Student: The target is acyl carrier protein from Helicobacter: MEQQVYEILSNILETPANAQTALSMSSCPAWTSLAHIDIIMSCEETFDIAFGQEDLPTLTSQEALIAKIAELVNAK

The starting design is a nanobody: QVQLVESGGGLVQVGGSLRLSCVVSGSIKPYYIMGWYRQAPGKRREMVADIDFFGETEYAGSVKGRFTISRDNAKKTSYLQMNNVKPEDTGVYYCRLVQRDEYWGQGTQVTVSS

Modelled complex:
Amino acid sequence: MEQQVYEILSNILETPANAQTALSMSSCPAWTSLAHIDIIMSCEETFDIAFGQEDLPTLTSQEALIAKIAELVNAK
Amino acid sequence: QVQLVESGGGLVQVGGSLRLSCVVSGSIKPYYIMGWYRQAPGKRREMVADIDFFGETEYAGSVKGRFTISRDNAKKTSYLQMNNVKPEDTGVYYCRLVQRDEYWGQGTQVTVSS
Repeated sequence: MEQQVYEILSNILETPANAQTALSMSSCPAWTSLAHIDIIMSCEETFDIAFGQEDLPTLTSQEALIAKIAELVNAK
Repeated sequence: QVQLVESGGGLVQVGGSLRLSCVVSGSIKPYYIMGWYRQAPGKRREMVADIDFFGETEYAGSVKGRFTISRDNAKKTSYLQMNNVKPEDTGVYYCRLVQRDEYWGQGTQVTVSS
């Protein structure tokens, strides 16, 4: 699960993503509003989940994405 | 199919105000960027304002301080509040929506008269 998130982030942001990185919209210039759209949609497609509208403002870092995806996948 | 429908265009006096609306129809999730563009006769279509789903906005220098873009995600609607309009604001105003694909409305005419 986490490795798939790292692959999504690294492909879209064109930067290394792994357990030692701390990528976020505030720290990564490539993480633009357009990139964010791709990241969110790619995560939903990859894990067959849907993020809640109230959660979308919080999904701005690799840690936040991983935590929410794990929560939604386990609730299935 | 995603469709954009603009409304609110028309005739407005110099110094007056007008509010444009753009309603998004079809099955689409709310994480998209909305914007307004305009085209005057004989000129290229130019950006007027953008708003992302975080609510962050950008404006063309020629409209900054006079126009305000906003959005209502529950209604899938974008608004362009045009205040203190000038003759150079005359043109066809187009709504734009960007997700993975780009979508455009058919445009609404705004005419500023003296």

How does it sit on the target?

Tutor: Every structure and binding outcome here is a computational estimate, and none has been measured. Numbering is sequential along each chain, not an antibody scheme. All three nanobody loops meet a mostly helical surface. CDR1 lies along the target's Ser33 to Glu44 and touches Gln53 and Leu56. CDR2 sets two phenylalanines around the target's His36, while CDR3 reaches its Asp38, Met41, Ser42 and Glu45. This design is our first template, and any design predicted to beat the template replaces it.

Student: In CDR2, Phe54 packs against the target's Met25, His36, Pro57 and Thr60. What's the verdict on phenylalanine 54 to serine?

Tutor: Unfavorable: weaker predicted binding, so the template stays. No reliable pose emerges, but a small polar serine probably cannot cover the patch that the ring does.

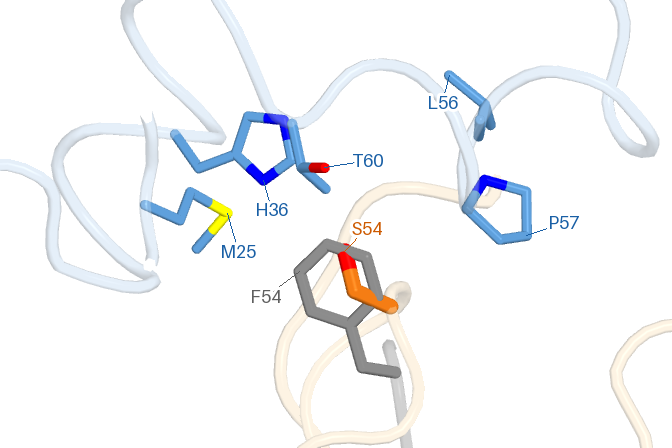
Phenylalanine 54 to serine near the target's Met25, His36, Pro57 and Thr60, with the old side chain gray, the new one orange and target residues blue. Only one of the repeated predictions is pictured each time, with dashes for its possible hydrogen bonds; a bond that most other predictions lack is treated as absent in the text.

Student: In CDR1, Lys29 forms a salt bridge with the target's Glu44, and Tyr32 grazes its Ile37. If the template acquires lysine 29 to serine and tyrosine 32 to asparagine, which way does binding move?

Tutor: Sharply downward in the prediction, so neither is kept. The pose is uncertain. Serine cannot make a salt bridge, but losing the tyrosine ring could matter too.

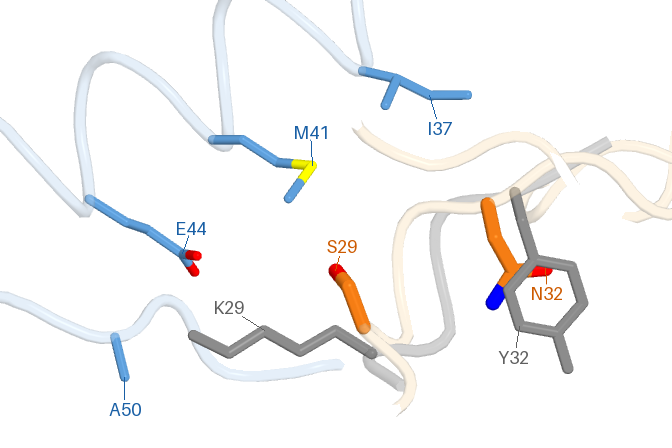
Lysine 29 to serine and tyrosine 32 to asparagine, with the target's Ile37, Met41 and Glu44.

Student: Tyr31 in CDR1 rests on the target's Ile40, Met41, Glu44 and Leu56, and hydrogen bonds to Glu44. Would tyrosine 31 to glycine hurt the grip?

Tutor: Yes, it is predicted to weaken binding, and we drop it. There is no dependable pose, though glycine presumably leaves that largely hydrophobic patch bare and loosens the loop.

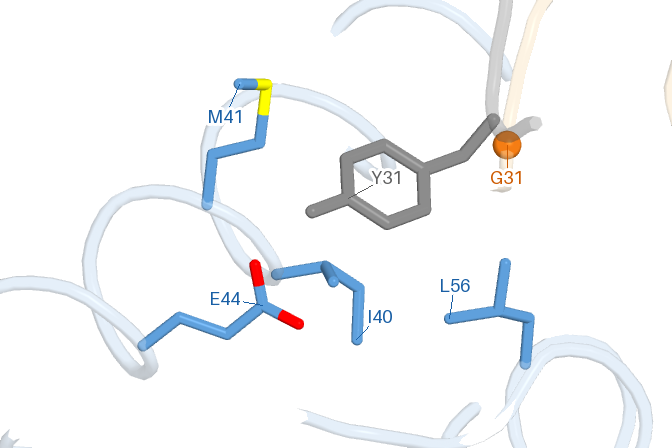
Tyrosine 31 to glycine, with the target's Ile40, Met41, Glu44 and Leu56.

Student: Does tyrosine 31 to phenylalanine, at that same patch, make the binder less effective?

Tutor: No, it is about equally effective in the prediction, and the template keeps tyrosine. The ring now packs on the target's His36, Ile37, Ile40 and Leu56, without the bond to Glu44. That suggests hydrophobic packing matters more here than the hydroxyl.

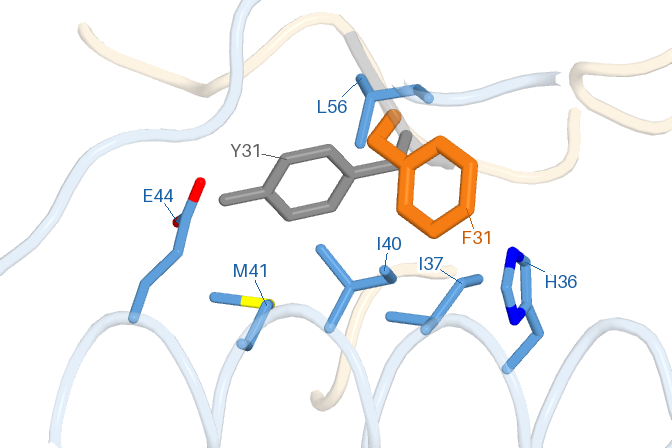
Tyrosine 31 to phenylalanine, with the target's His36, Ile37, Ile40, Glu44 and Leu56.

Student: Asp52 in CDR2 hydrogen bonds to the target's Ser33. Arg100 in CDR3 makes salt bridges with its Asp38 and Glu45, bonds to Ser42 and lies against Met41. What's the verdict on aspartate 52 to serine with arginine 100 to leucine?

Tutor: Strongly unfavorable: much weaker computed binding, so the template stands. No trustworthy pose results. Leucine offers no charge to those acidic residues, a plausible cost, though the pair cannot be separated.

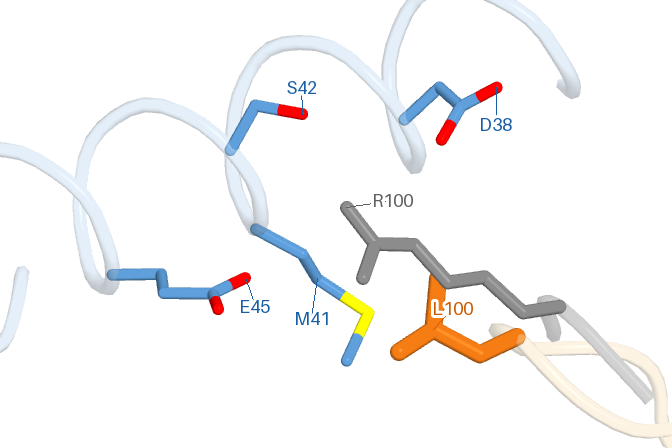
Arginine 100 to leucine, with the target's Asp38, Met41, Ser42 and Glu45.

Student: In CDR1, Pro30 touches the target's Gln53, and Ile33 packs on its Ser33, Leu34 and Ile37. Where does binding go with proline 30 to arginine and isoleucine 33 to phenylalanine?

Tutor: Far downward, by the prediction, and both are discarded. The binder has no clear placement. Losing proline may relax the loop, or the ring may crowd the target's helix.

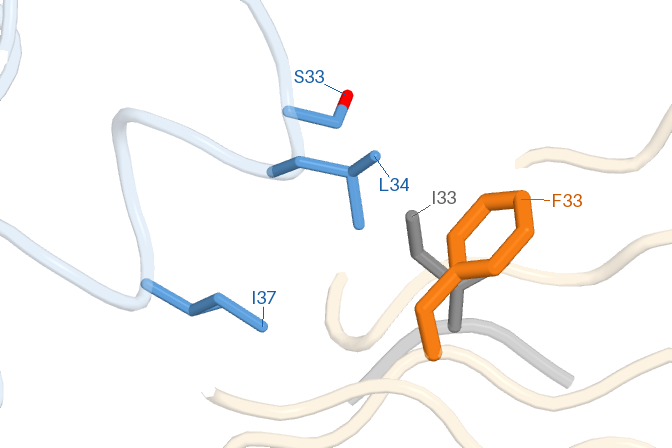
Isoleucine 33 to phenylalanine, with the target's Ser33, Leu34 and Ile37.

Student: Would isoleucine 33 to aspartate, facing those same three target residues, hurt the grip?

Tutor: No, it is predicted to improve it, and this design becomes the template. Asp33 hydrogen bonds to the target's Ser33 and still touches Leu34. The binder's Asp52 now merely packs on that serine, while the backbone of its Phe53 gains a bond to it. The binder's Tyr31 also picks up the target's Ile37. A carboxylate probably suits the serine hydroxyl better than isoleucine, which cannot accept a hydrogen bond.

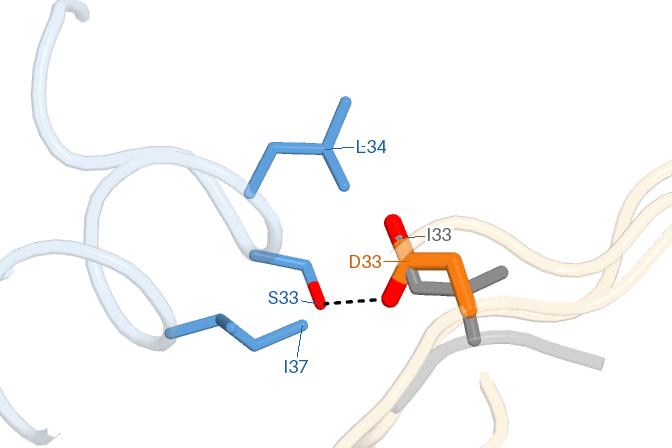
Isoleucine 33 to aspartate, with the target's Ser33, Leu34 and Ile37.

Student: Phe54 now contacts the target's Met25, Ser33, His36, Pro57 and Thr60. Does phenylalanine 54 to leucine make the binder less effective?

Tutor: Yes, far less effective in the prediction, so phenylalanine stays. Leucine reaches only the target's Met25 and Pro57, and the binder's Phe53 loses its backbone bond to the target's Ser33. With serine also faring poorly, this site seems to need a broad ring, beyond mere hydrophobicity.

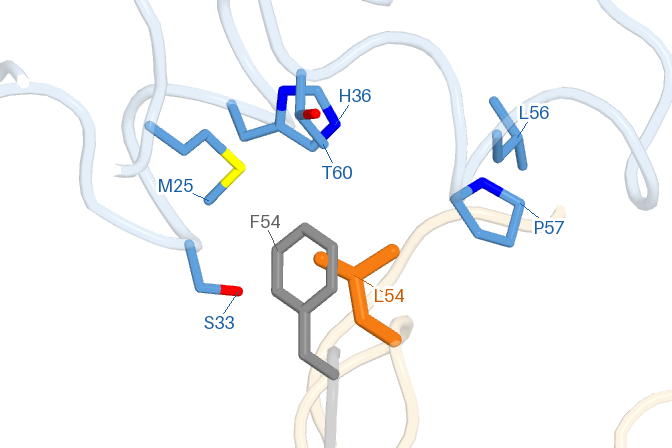
Phenylalanine 54 to leucine, with the target's Met25, Ser33, His36, Pro57 and Thr60.

Student: Gln99 in CDR3 leans on the target's Met41. What's the verdict on glutamine 99 to histidine?

Tutor: Very unfavorable: much weaker predicted binding, and it is not adopted. No convincing pose is available, and that modest contact doesn't explain so large a drop.

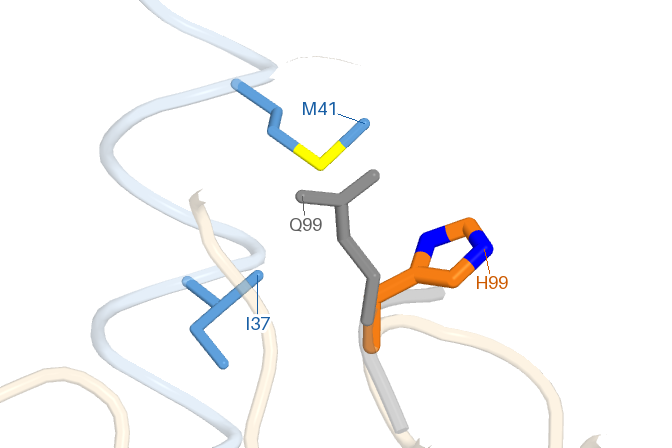
Glutamine 99 to histidine, with the target's Ile37 and Met41.

Student: Phe53 packs on the target's His36, Leu56 and Pro57 besides bonding to Ser33, and Arg100 still pairs with its Asp38 and Glu45. Which way does binding move with phenylalanine 53 to valine and arginine 100 to serine?

Tutor: Steeply downward, the prediction says, leaving the template unchanged. The pose is unresolved. Valine has less surface for packing and serine has no charge, so either loss could be responsible.

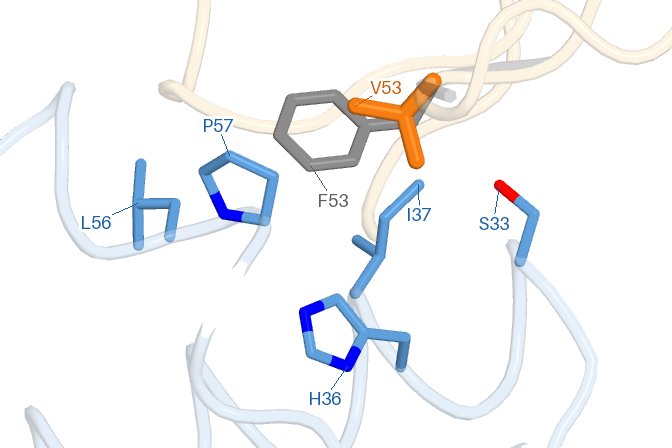
Phenylalanine 53 to valine, laid onto the template's pose, with the target's Ser33, His36, Leu56 and Pro57.

Student: Tyr31 covers the target's Ile37, Ile40, Met41, Glu44 and Leu56, and Asp52 touches its Ser33. Would tyrosine 31 to serine with aspartate 52 to leucine hurt the grip?

Tutor: Yes, it is expected to weaken binding greatly, so we keep neither. Ser31 touches only the target's Ile37. Leu52 still meets the target's Ser33, but the binder's Phe53 loses its bond there. The uncovered patch echoes the glycine design, although leucine may share the blame.

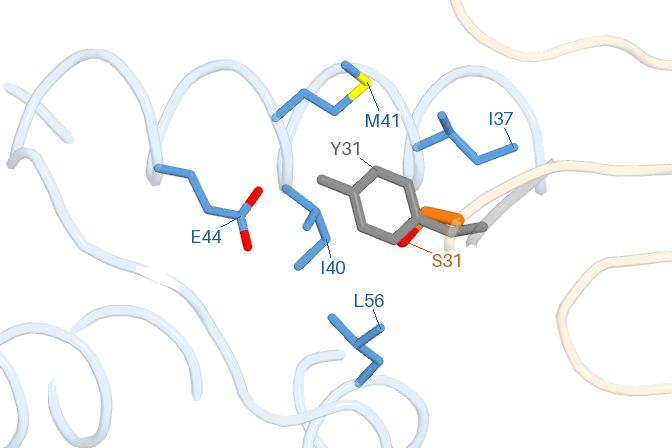
Tyrosine 31 to serine, with the target's Ile37, Ile40, Met41, Glu44 and Leu56.

Student: The binder's Asp33 bonds to the target's Ser33 and packs on Leu34. Does aspartate 33 to serine make it less effective?

Tutor: Yes, much less effective as modelled, and aspartate stays. There is no firm pose to inspect. Polarity alone seems insufficient, perhaps because serine lacks the carboxylate's reach and charge.

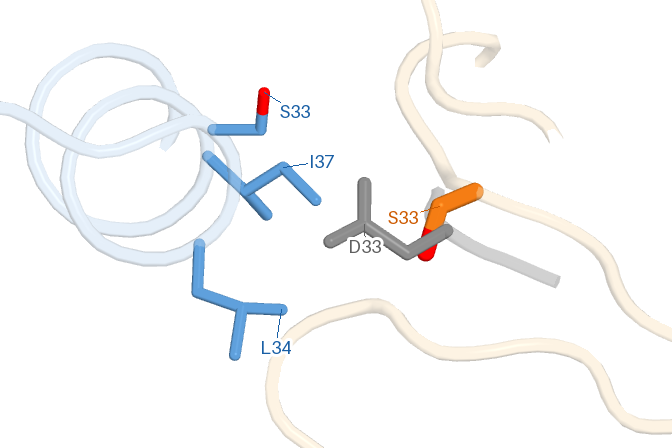
Aspartate 33 to serine, with the target's Ser33, Leu34 and Ile37.

Student: Tyr32 brushes the target's Ile37, and Val98 in CDR3 packs on its Leu34. What's the verdict on tyrosine 32 to isoleucine with valine 98 to tyrosine?

Tutor: Heavily unfavorable: far weaker predicted binding, so the template holds. Ile32 still only brushes the target's Ile37, while Tyr98 reaches both Leu34 and Ile37. Yet the binder's Phe53 loses the target's His36 and its bond to Ser33. Either mutation might shift the loops enough to outweigh the added packing.

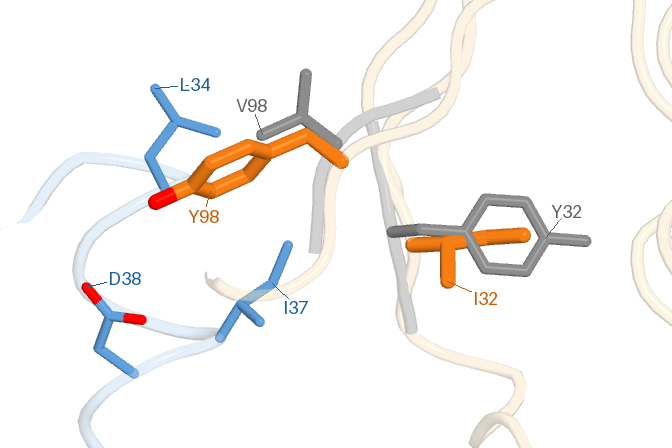
Valine 98 to tyrosine and tyrosine 32 to isoleucine, with the target's Leu34, Ile37 and Asp38.

Student: Lys29 and Tyr31 both engage the target's Glu44, with the ring also covering the hydrophobic patch. Where does binding go with lysine 29 to glutamine and tyrosine 31 to arginine?

Tutor: A long way down in the prediction, and neither carries forward. The placement is unreliable. The pair removes a salt bridge and puts a charge at a greasy patch, and either could be costly.

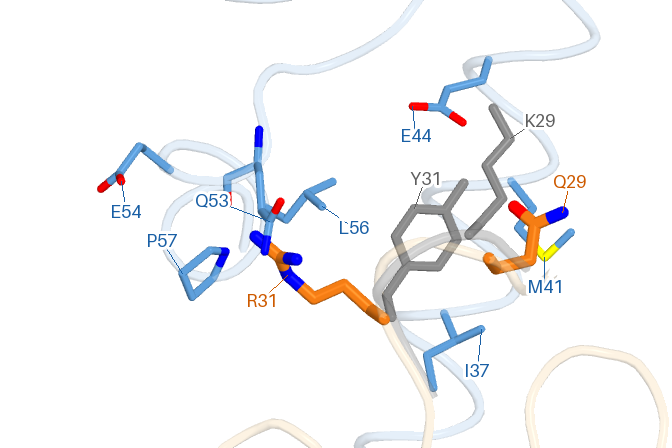
Tyrosine 31 to arginine and lysine 29 to glutamine, laid onto the template's pose, with the target's Ile37, Met41, Glu44 and Leu56.

Student: Tyr32 skims the target's Ile37, and Phe54 fills the site around its Met25 and Pro57. Would tyrosine 32 to threonine with phenylalanine 54 to proline hurt the grip?

Tutor: Yes, predicted binding weakens severely, and the template remains. No credible pose appears. Proline removes a ring that already looks important and constrains the backbone, but threonine's share is unknown.

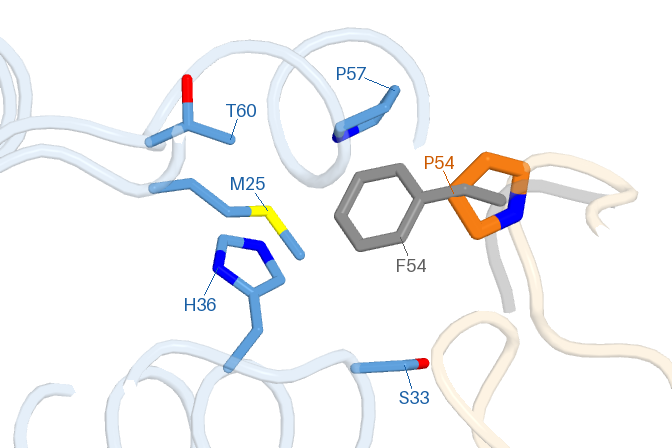
Phenylalanine 54 to proline, laid onto the template's pose, with the target's Met25, Ser33, His36, Pro57 and Thr60.

Student: Take Lys29, paired with the target's Glu44, and Tyr31, bonded to Glu44 and lying on the hydrophobic patch. Do lysine 29 to histidine and tyrosine 31 to methionine make the binder less effective?

Tutor: No, more effective in the prediction, and this becomes the template. His29 hydrogen bonds to the target's Glu44 and packs on Met41. Met31 lies against the target's His36, Ile37, Ile40 and Leu56, though the binder's Phe53 loses touch with His36. Flexible methionine may fit the patch well, but this design alone cannot assign the credit.

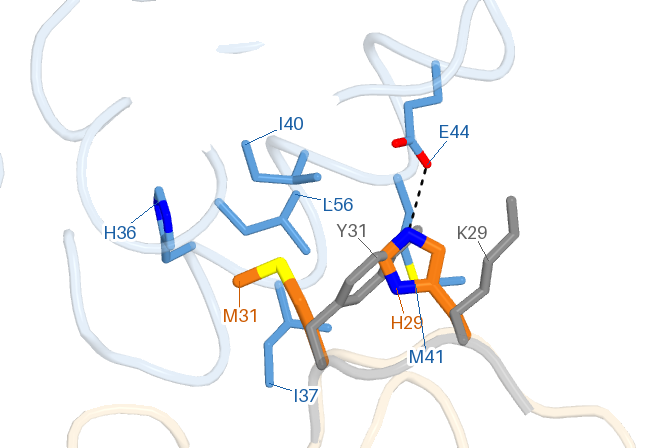
Tyrosine 31 to methionine and lysine 29 to histidine, with the target's His36, Ile37, Ile40, Met41, Glu44 and Leu56.

Student: With His29 on the target's Met41 and Glu44, what's the verdict on histidine 29 to lysine?

Tutor: Favorable: stronger predicted binding, so it is kept. Lysine restores the salt bridge to the target's Glu44 and packs on Met41 and Leu56. Its full charge and long chain probably suit both jobs. This design also differs from the earlier Asp33 template only at position 31, so methionine itself is favored over tyrosine.

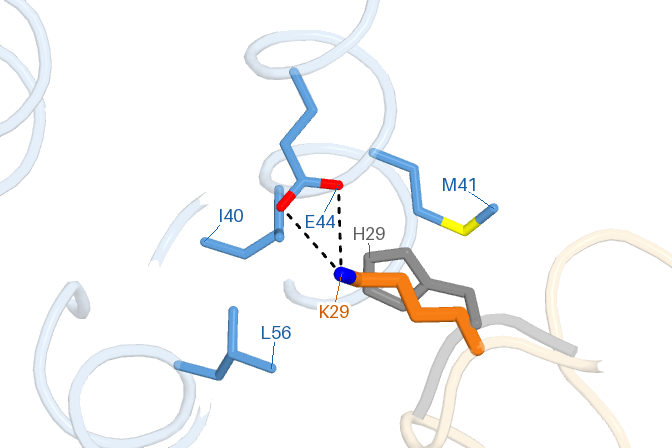
Histidine 29 to lysine, with the target's Ile40, Met41, Glu44 and Leu56.

Student: Which design is best overall?

Tutor: That one, which carries tyrosine 31 to methionine and isoleucine 33 to aspartate. It is predicted to bind far better than the start, with a confidently modelled interface.

Its sequence is: QVQLVESGGGLVQVGGSLRLSCVVSGSIKPMYDMGWYRQAPGKRREMVADIDFFGETEYAGSVKGRFTISRDNAKKTSYLQMNNVKPEDTGVYYCRLVQRDEYWGQGTQVTVSS

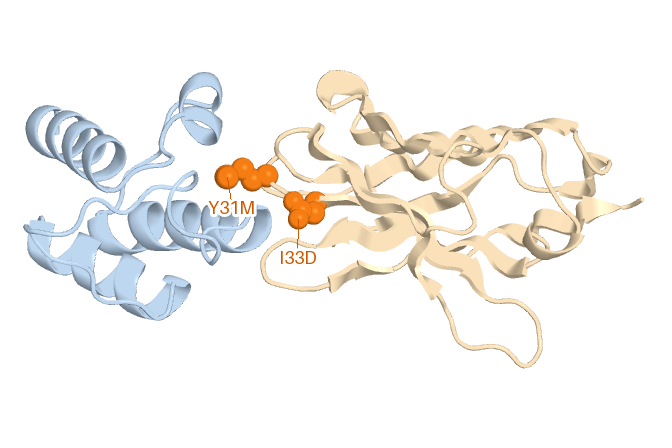
The whole final complex, with the target pale blue, the binder pale orange and the side chains that differ from the start as orange spheres.

Student: So what does this target want from a binder?

Tutor: The predictions favor hydrophobic packing flanked by well-placed charges. Binder position 31 needs a sizeable nonpolar side chain, methionine being the best tried, against the target's His36, Ile37, Ile40 and Leu56. Position 54 prefers phenylalanine over the target's Met25, His36, Pro57 and Thr60. Aspartate suits position 33, facing the target's Ser33, and lysine suits position 29, facing its Glu44.

The binder's Phe53 and Arg100 also look worth keeping, the arginine for the target's Asp38 and Glu45, though both change only in paired mutations. The predictions argue against tiny residues at binder position 31, serine at 33, losing the ring at 54 and histidine in place of Gln99.